# A minibinder for a helix-turn-helix regulator

Our target is a helix-turn-helix transcriptional regulator from Actinomycetes, or possibly one domain of it. The site is a largely helical surface with a greasy center and charged and polar edges.

Here is the target: MPQPVKYSTDVLLDAVRVLLLDGGPAAASARAVCLATGASSGTVYHRFPTRDDLVAAAWLRAQDRFLDAYLGALSLPDTDHAVDAAATVLTWSRTHPEDATLLLRLALRDLLHRDLSAPLQRRAETNQRALHEKLTALATHTGQPLADVLLAVVDLPYTVVRRVLQTGNVPTDDDVAAVRRAATALLAPHPGVREKNPARPDPDSR

And here is our starting minibinder: MSYKKIFKLFSKNEKFKVVKEEKKKQFEEFFKKNASDENLEKFAEKYKRALEKFEKALEDGKLSAEEVLSFLEDLVKSF

Here is the predicted structure of the unmutated complex.
Amino acid sequence: MPQPVKYSTDVLLDAVRVLLLDGGPAAASARAVCLATGASSGTVYHRFPTRDDLVAAAWLRAQDRFLDAYLGALSLPDTDHAVDAAATVLTWSRTHPEDATLLLRLALRDLLHRDLSAPLQRRAETNQRALHEKLTALATHTGQPLADVLLAVVDLPYTVVRRVLQTGNVPTDDDVAAVRRAATALLAPHPGVREKNPARPDPDSR
Amino acid sequence: MSYKKIFKLFSKNEKFKVVKEEKKKQFEEFFKKNASDENLEKFAEKYKRALEKFEKALEDGKLSAEEVLSFLEDLVKSF
């Protein structure tokens, strides 16, 4: 008896991504995936018992791919690696525009009707913890507040990519260079902070 | 009146003064259009350190006025 061609998880999740990007969370269902791929409902439900598991898996796959590149760039907690990580937000988005658009348009919690299954919840928490640990180490190493670090290497690059992709473009080399300079500026010592060794030390301090 | 605080920080910088008046007016109109005064006060408080670092980078020639304006527009739209 011939066996049907097996549908990989990536084939199913690629279809979910198309549905989400074309029609939003309401368009993504097991039935819609079956129609788009030719996979049986049994195959889809065996891998993804709920609709929420299906859409979360597609989103988390995009996040895993991004974090692999981003945390690789942020391998050491110094300013040079931080600026490289900020640039990676743009360069990765240029080479992975569908996954980047998915992550930008849809927050994971907005995709879900219910709670995630325990394995997917654990995966999401692991990703969050890994990112937080790297950013906290960067803040400690640079002596910058975590908020300044987040702005420099997360929020500002994210905002630039969102604008660029929403206008139907991809980040240019000039965009990358500008983000590198901005991240460098934001990670530099704050100009209004008085240092311990100013031009005139206070005689009452020890 | 918070857009005036943000605008004032950059409008007195010598590198920002060479930006054409038409561009400066577009920047002011963008702020007025895209944020309430209350939201701009919250923005200015949250990003006070970043605004001062951008002003320093503008003064040092590390960022252009156009780049700073673009980053601020992007950040305000996200706020």
């Amino acid at each position: 008896m011939p066996q049907p061609v097996k549908y990989s998880t990536d084939v199913l999740l690629d279809a979910v991504r198309v549905l989400l990007l074309d029609g939003g969370p309401a368009a993504a269902s097991a039935r819609a995936v079956c129609l788009a791929t030719g996979a049986s409902s049994g195959t889809v439900y065996h891998r993804f018992p709920t609709r929420d598991d299906l859409v979360a898996a597609a989103w988390l796959r995009a996040q895993d791919r991004f974090l692999d590149a981003y945390l690789g760039a942020l391998s050491l907690p110094d300013t040079d690696h931080a600026v490289d990580a900020a640039a990676t937000v743009l360069t990765w988005s240029r080479t992975h525009p569908e996954d980047a658009t998915l992550l930008l348009r849809l927050a994971l919690r907005d995709l879900l009707h219910r709670d995630l299954s325990a394995p997917l919840q654990r995966r999401a928490e692991t990703n969050q913890r890994a990112l937080h640990e790297k950013l906290t180490a960067l803040a400690t190493h640079t002596g910058q507040p975590l908020a300044d670090v987040l702005l420099a290497v997360v929020d500002l690059p994210y905002t630039v990519v969102r604008r660029v992709l929403q206008t139907g473009n991809v980040p240019t080399d000039d965009d990358v260079a500008a983000v590198r300079r901005a991240a460098t500026a934001l990670l530099a010592p704050h100009p209004g902070v008085r240092e311990k060794n100013p031009a005139r030390p206070d005689p009452d301090s020890r | 009146m918070s857009y005036k605080k943000i605008f004032k920080l950059f409008s007195k910088n010598e590198k920002f003064k060479v930006v054409k008046e038409e561009k400066k007016k577009q920047f002011e109109e963008f702020f007025k259009k895209n944020a309430s005064d209350e939201n701009l006060e919250k923005f200015a408080e949250k990003y006070k350190r970043a605004l001062e670092k951008f002003e320093k980078a503008l003064e040092d020639g590390k960022l252009s006025a156009e780049e700073v304006l673009s980053f601020l527009e992007d950040l305000v739209k996200s706020f």

Every structure here is modeled, so take each effect on binding as a prediction.

The binder has 79 residues, so any higher number belongs to the target. Binder helices 3 and 4 and their connecting loop face target L151, L156 and L186, with D148, R163 and R181 around them. We compare each mutant with the working design, our best so far.

## E52D, F54V and S70P

For this mutant, we compute weaker binding. The shorter D52 loses the hydrogen bond to target H190, and V54 only grazes L186, where phenylalanine packed. Proline may also distort helix 4, so any of the three could be responsible.

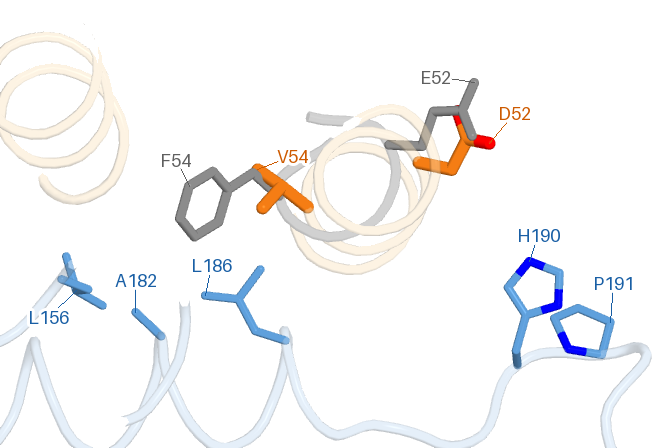
E52D and F54V near target L186 and H190, with old side chains gray, new ones orange and target residues blue. In every panel, a dashed line is a polar contact in that particular model; the text counts only contacts that most of the models share.

## A50S, F54L and L75M

Given these mutations, the binder is predicted to bind about as well as before. S50, like alanine, only brushes the target. L54 still packs against L186, and M75 against L151 and L156, suggesting that other sizable hydrophobic residues can serve here. Binder K53 loses its salt bridge to D148 without evident cost.

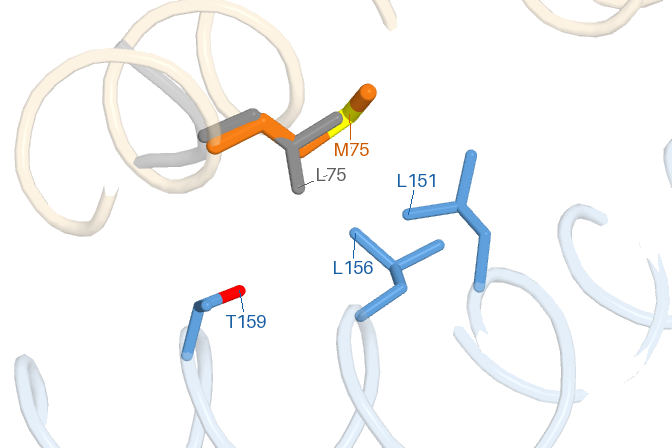
L75M beside target L151, L156 and T159.

## L63F and E67L

The prediction places this pair far below the working design, with no reliable bound arrangement. Loop residue L63 lay against target R181 and A182, where a ring may fit poorly. Leucine at 67, in helix 4, cannot replace glutamate's salt bridge to R181.

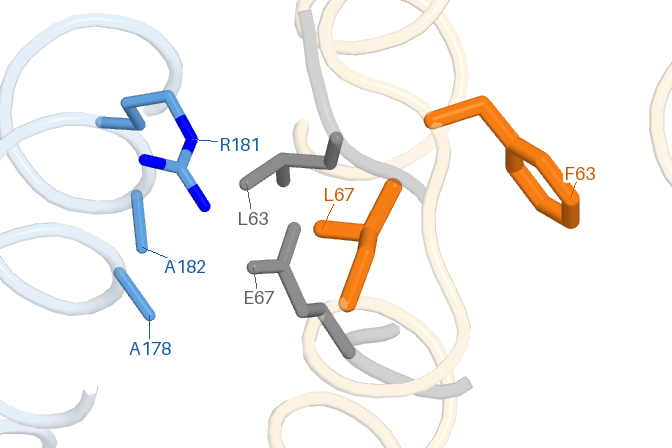
L63F and E67L, overlaid on the earlier pose, near target A178, R181 and A182.

## A50S and K53M

We expect a much weaker complex, and the model cannot settle on a pose. In helix 3, K53 paired with target D148 and hydrogen-bonded to Q144 and the backbone of L186 and A188. Methionine lacks the amino group for this. Since A50S was tolerated earlier, K53M is the likelier culprit.

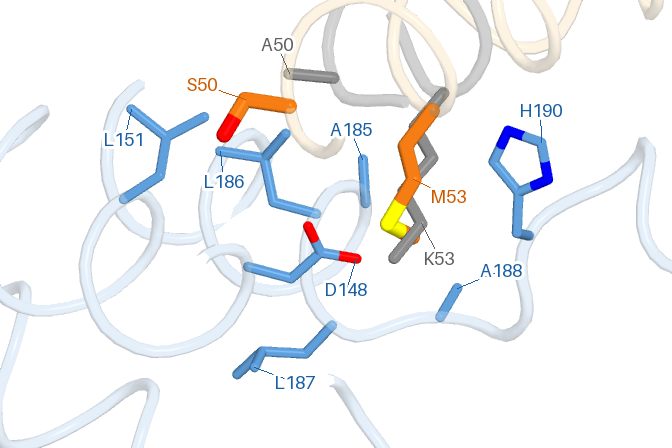
K53M and A50S, overlaid on the earlier pose, near target D148, L186 and A188.

## A50M and S70N

Computed binding is essentially unaltered. M50 packs against target L151 and L186, which alanine only skimmed, while N70 loses serine's faint touch on R163. The K53–D148 salt bridge also goes, so gains and losses may cancel.

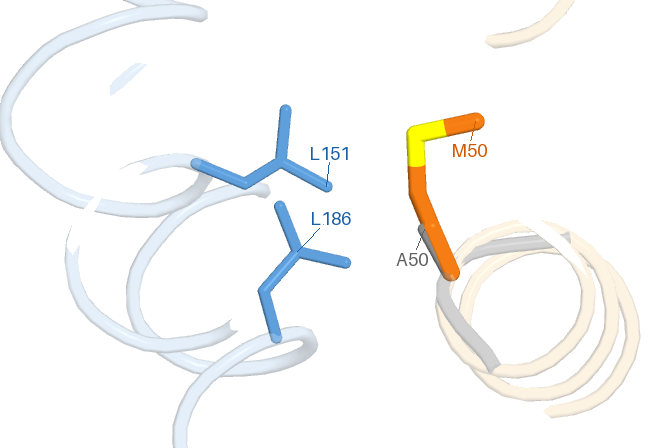
A50M beside target L151 and L186.

## K53F and K62D

This mutant is predicted to bind far worse, and its placement is uncertain. A phenyl ring cannot supply K53's hydrogen bonds. Loop residue 62 held target R181 through its backbone, which aspartate could also do, so I suspect position 53.

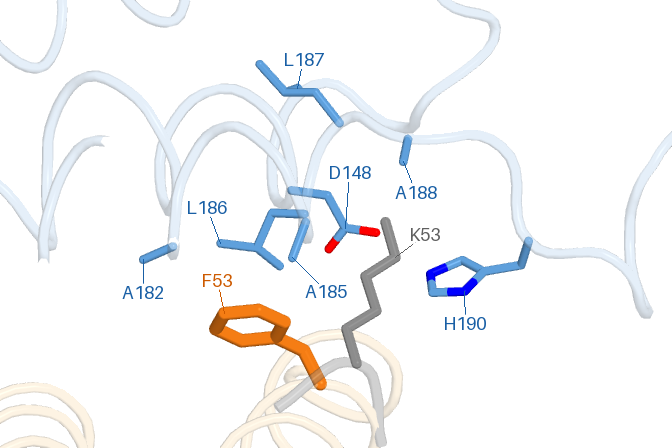
K53F near target D148, L186, A188 and H190.

## A50L and E67Y

Modeling puts this pair well beneath the working design, without a trustworthy pose. Tyrosine removes the charge that paired with target R181. Position 50 accepted methionine, which points toward E67Y, though branched leucine might fit differently.

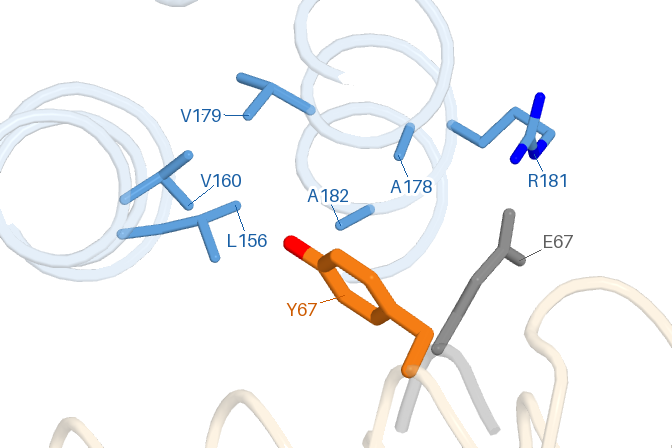
E67Y near target A178, R181 and A182.

## L63N and F71Y

The complex is expected to weaken greatly, and no dependable pose emerges. In helix 4, F71 nestled among target L156, V160, A178, V179 and A182, where a hydroxyl may lack room or a partner. N63 also puts a polar group where leucine packed.

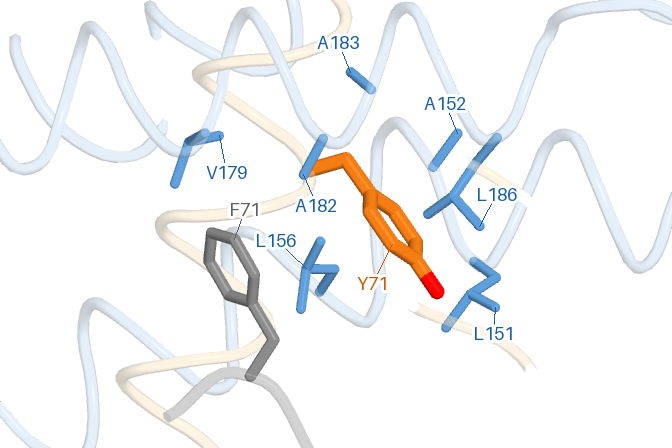
F71Y, overlaid on the earlier pose, near target L156, V179 and A182.

## L63K, D74Y and L75S

We compute much weaker binding, with the binder's position unresolved. K63 would bring positive charge beside target R181, Y74 gives up the salt bridge to R163, and S75 removes leucine's packing on L151 and L156. We cannot separate their effects.

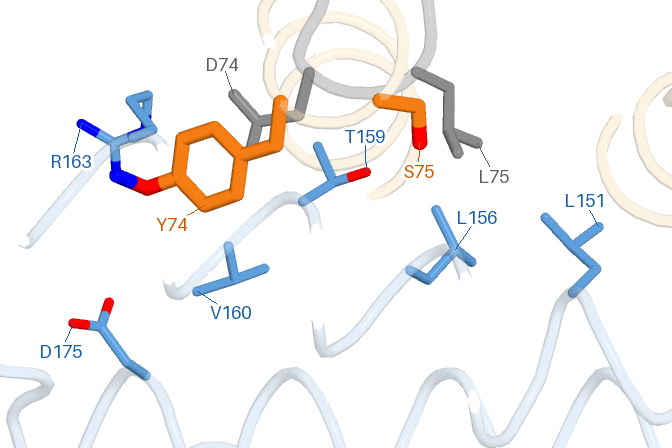
D74Y and L75S near target L151, L156 and R163.

## K62E and S70Q

With this pair, the binder is predicted to bind better, and it becomes our working design. Q70 packs against target R163, which serine hardly reached. E62 keeps the backbone hydrogen bond to R181, and its negative charge may suit that arginine's neighborhood. Binder R49 also gains a hydrogen bond to Q144.

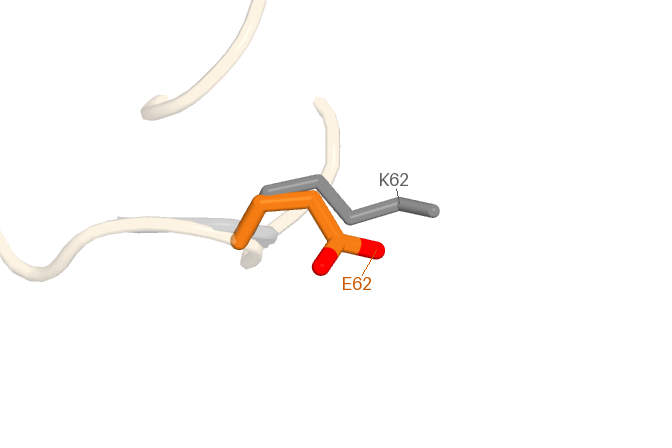
K62E, with no target residue close enough to draw.

## K53R and K77H

The prediction places this mutant below the working design. R53 keeps lysine's polar bonds but stops packing against target H190, and binder R49 loses Q144 and P145. H77 gives up a marginal touch on R162. Positive charge at 53 may not be enough without the right shape.

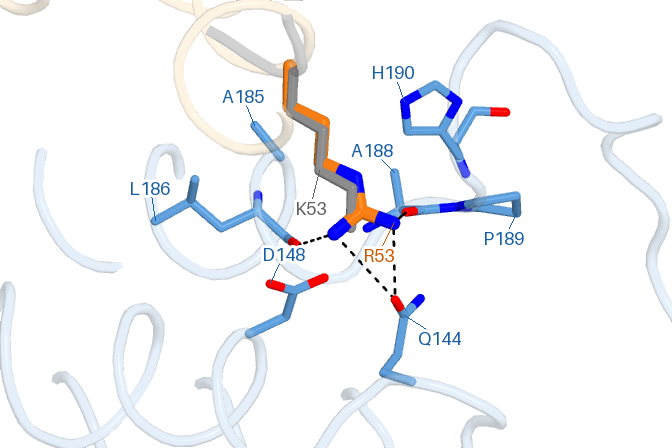
K53R near target Q144, D148 and H190.

## E52L and K53T

We expect these mutations to weaken the complex. L52 cannot hydrogen-bond to target H190. T53 still packs on A185 and L186 but loses lysine's polar bonds, presumably because it is short and uncharged.

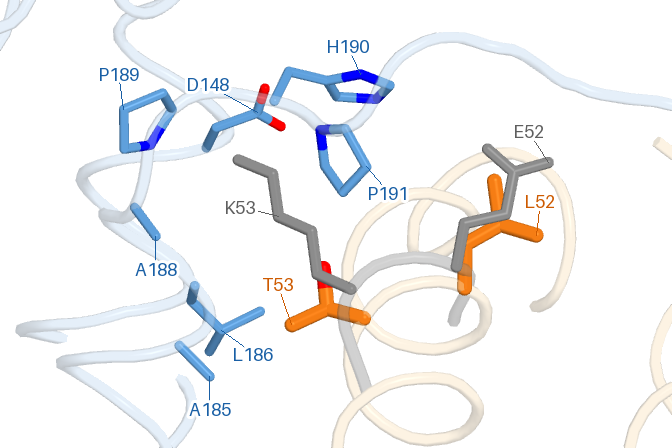
K53T and E52L near target D148, L186 and H190.

## R49G and E52M

Computed binding falls sharply, leaving no credible pose. In helix 3, R49 paired with target D148, hydrogen-bonded to Q144 and packed against P145 and H190. Glycine has no side chain for any of that, and M52 gives up glutamate's bond to H190.

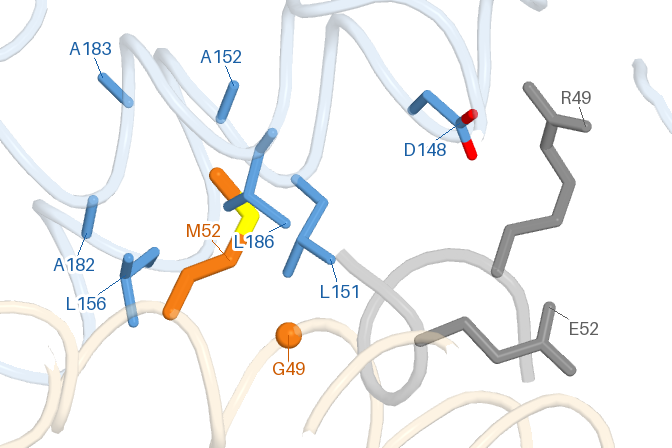
R49G and E52M, overlaid on the earlier pose, near target D148, L151 and L186.

## A50G, K77A and S78A

This mutant is predicted to bind more tightly, and we carry it forward. G50 and A77 remain marginal contacts, while A78 trades a hydrogen bond to target T159 for packing. Binder Y47 now hydrogen-bonds to D155, F54 reaches L156 and L75 meets D155, although the R49–Q144 bond and K53's packing on A185 are lost. Perhaps smaller side chains let the helices settle differently.

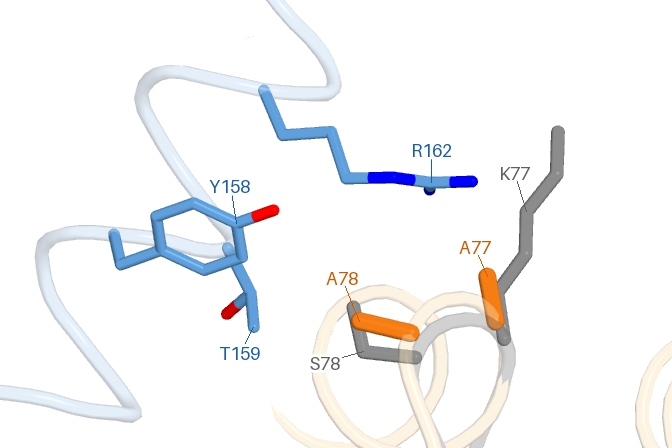
S78A and K77A beside target Y158, T159 and R162.

## R49Y, E67Q and F71P

Modeling puts this mutant far behind the working design and cannot place it with confidence. Y49 and Q67 lack the charges that paired with target D148 and R181. Proline removes F71's well-packed ring and probably disrupts helix 4.

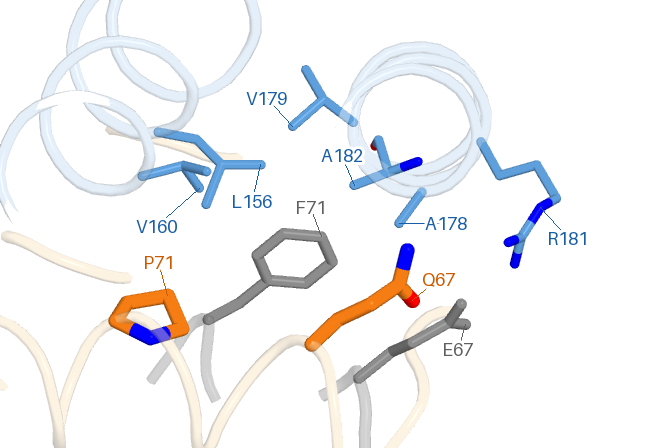
F71P and E67Q, overlaid on the earlier pose, near target L156, V179 and R181.

## K20Y and L69F

This pair is expected to strengthen the complex, so we keep it. Neither position 20, in helix 2, nor 69, in helix 4, touches the target steadily before or after. The contacts do not explain the gain, though an effect on the binder's own fold is possible.

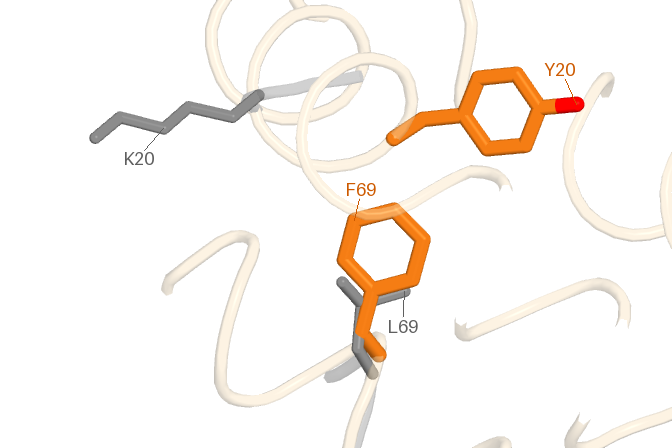
K20Y and L69F, with the old binder overlaid on the new pose and no target residue close enough to draw.

## The design and its target

Our best design carries K20Y, A50G, K62E, L69F, S70Q, K77A and S78A. It is predicted to bind far better than the start, with a confidently modeled interface.

Here is its sequence: MSYKKIFKLFSKNEKFKVVYEEKKKQFEEFFKKNASDENLEKFAEKYKRGLEKFEKALEDGELSAEEVFQFLEDLVAAF

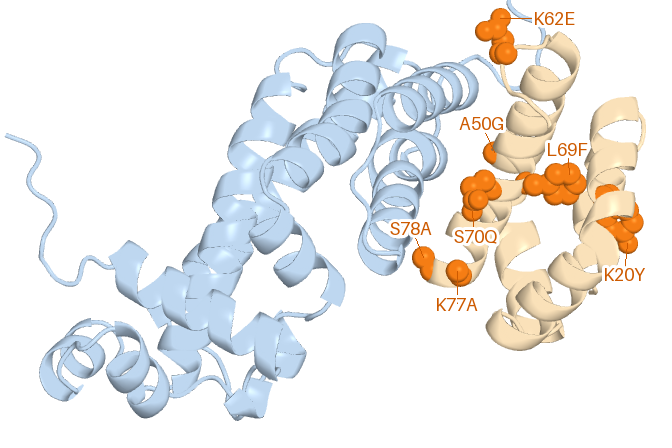
The final complex, with the target pale blue, the binder pale orange and side chains that differ from the start as orange spheres.

So what does this target want? The predictions favor a hydrophobic center: binder F71 among target L156, V160 and V179, sizable nonpolar residues at 54 and 75, and L63 against R181 and A182. Around it, they favor complementary charges: R49 and K53 toward target D148, E67 toward R181 and D74 toward R163. Lysine looks especially suitable at 53, where it also bonds to the target's backbone, and E52 supplies a hydrogen bond to H190.

At the margins, the favored combinations have glutamate at 62, glutamine at 70 and small residues at 50, 77 and 78. The predictions discourage removing the paired charges, adding polar groups to the center and putting proline in helix 4. Because mutations always came in groups, each preference at a single position remains an inference.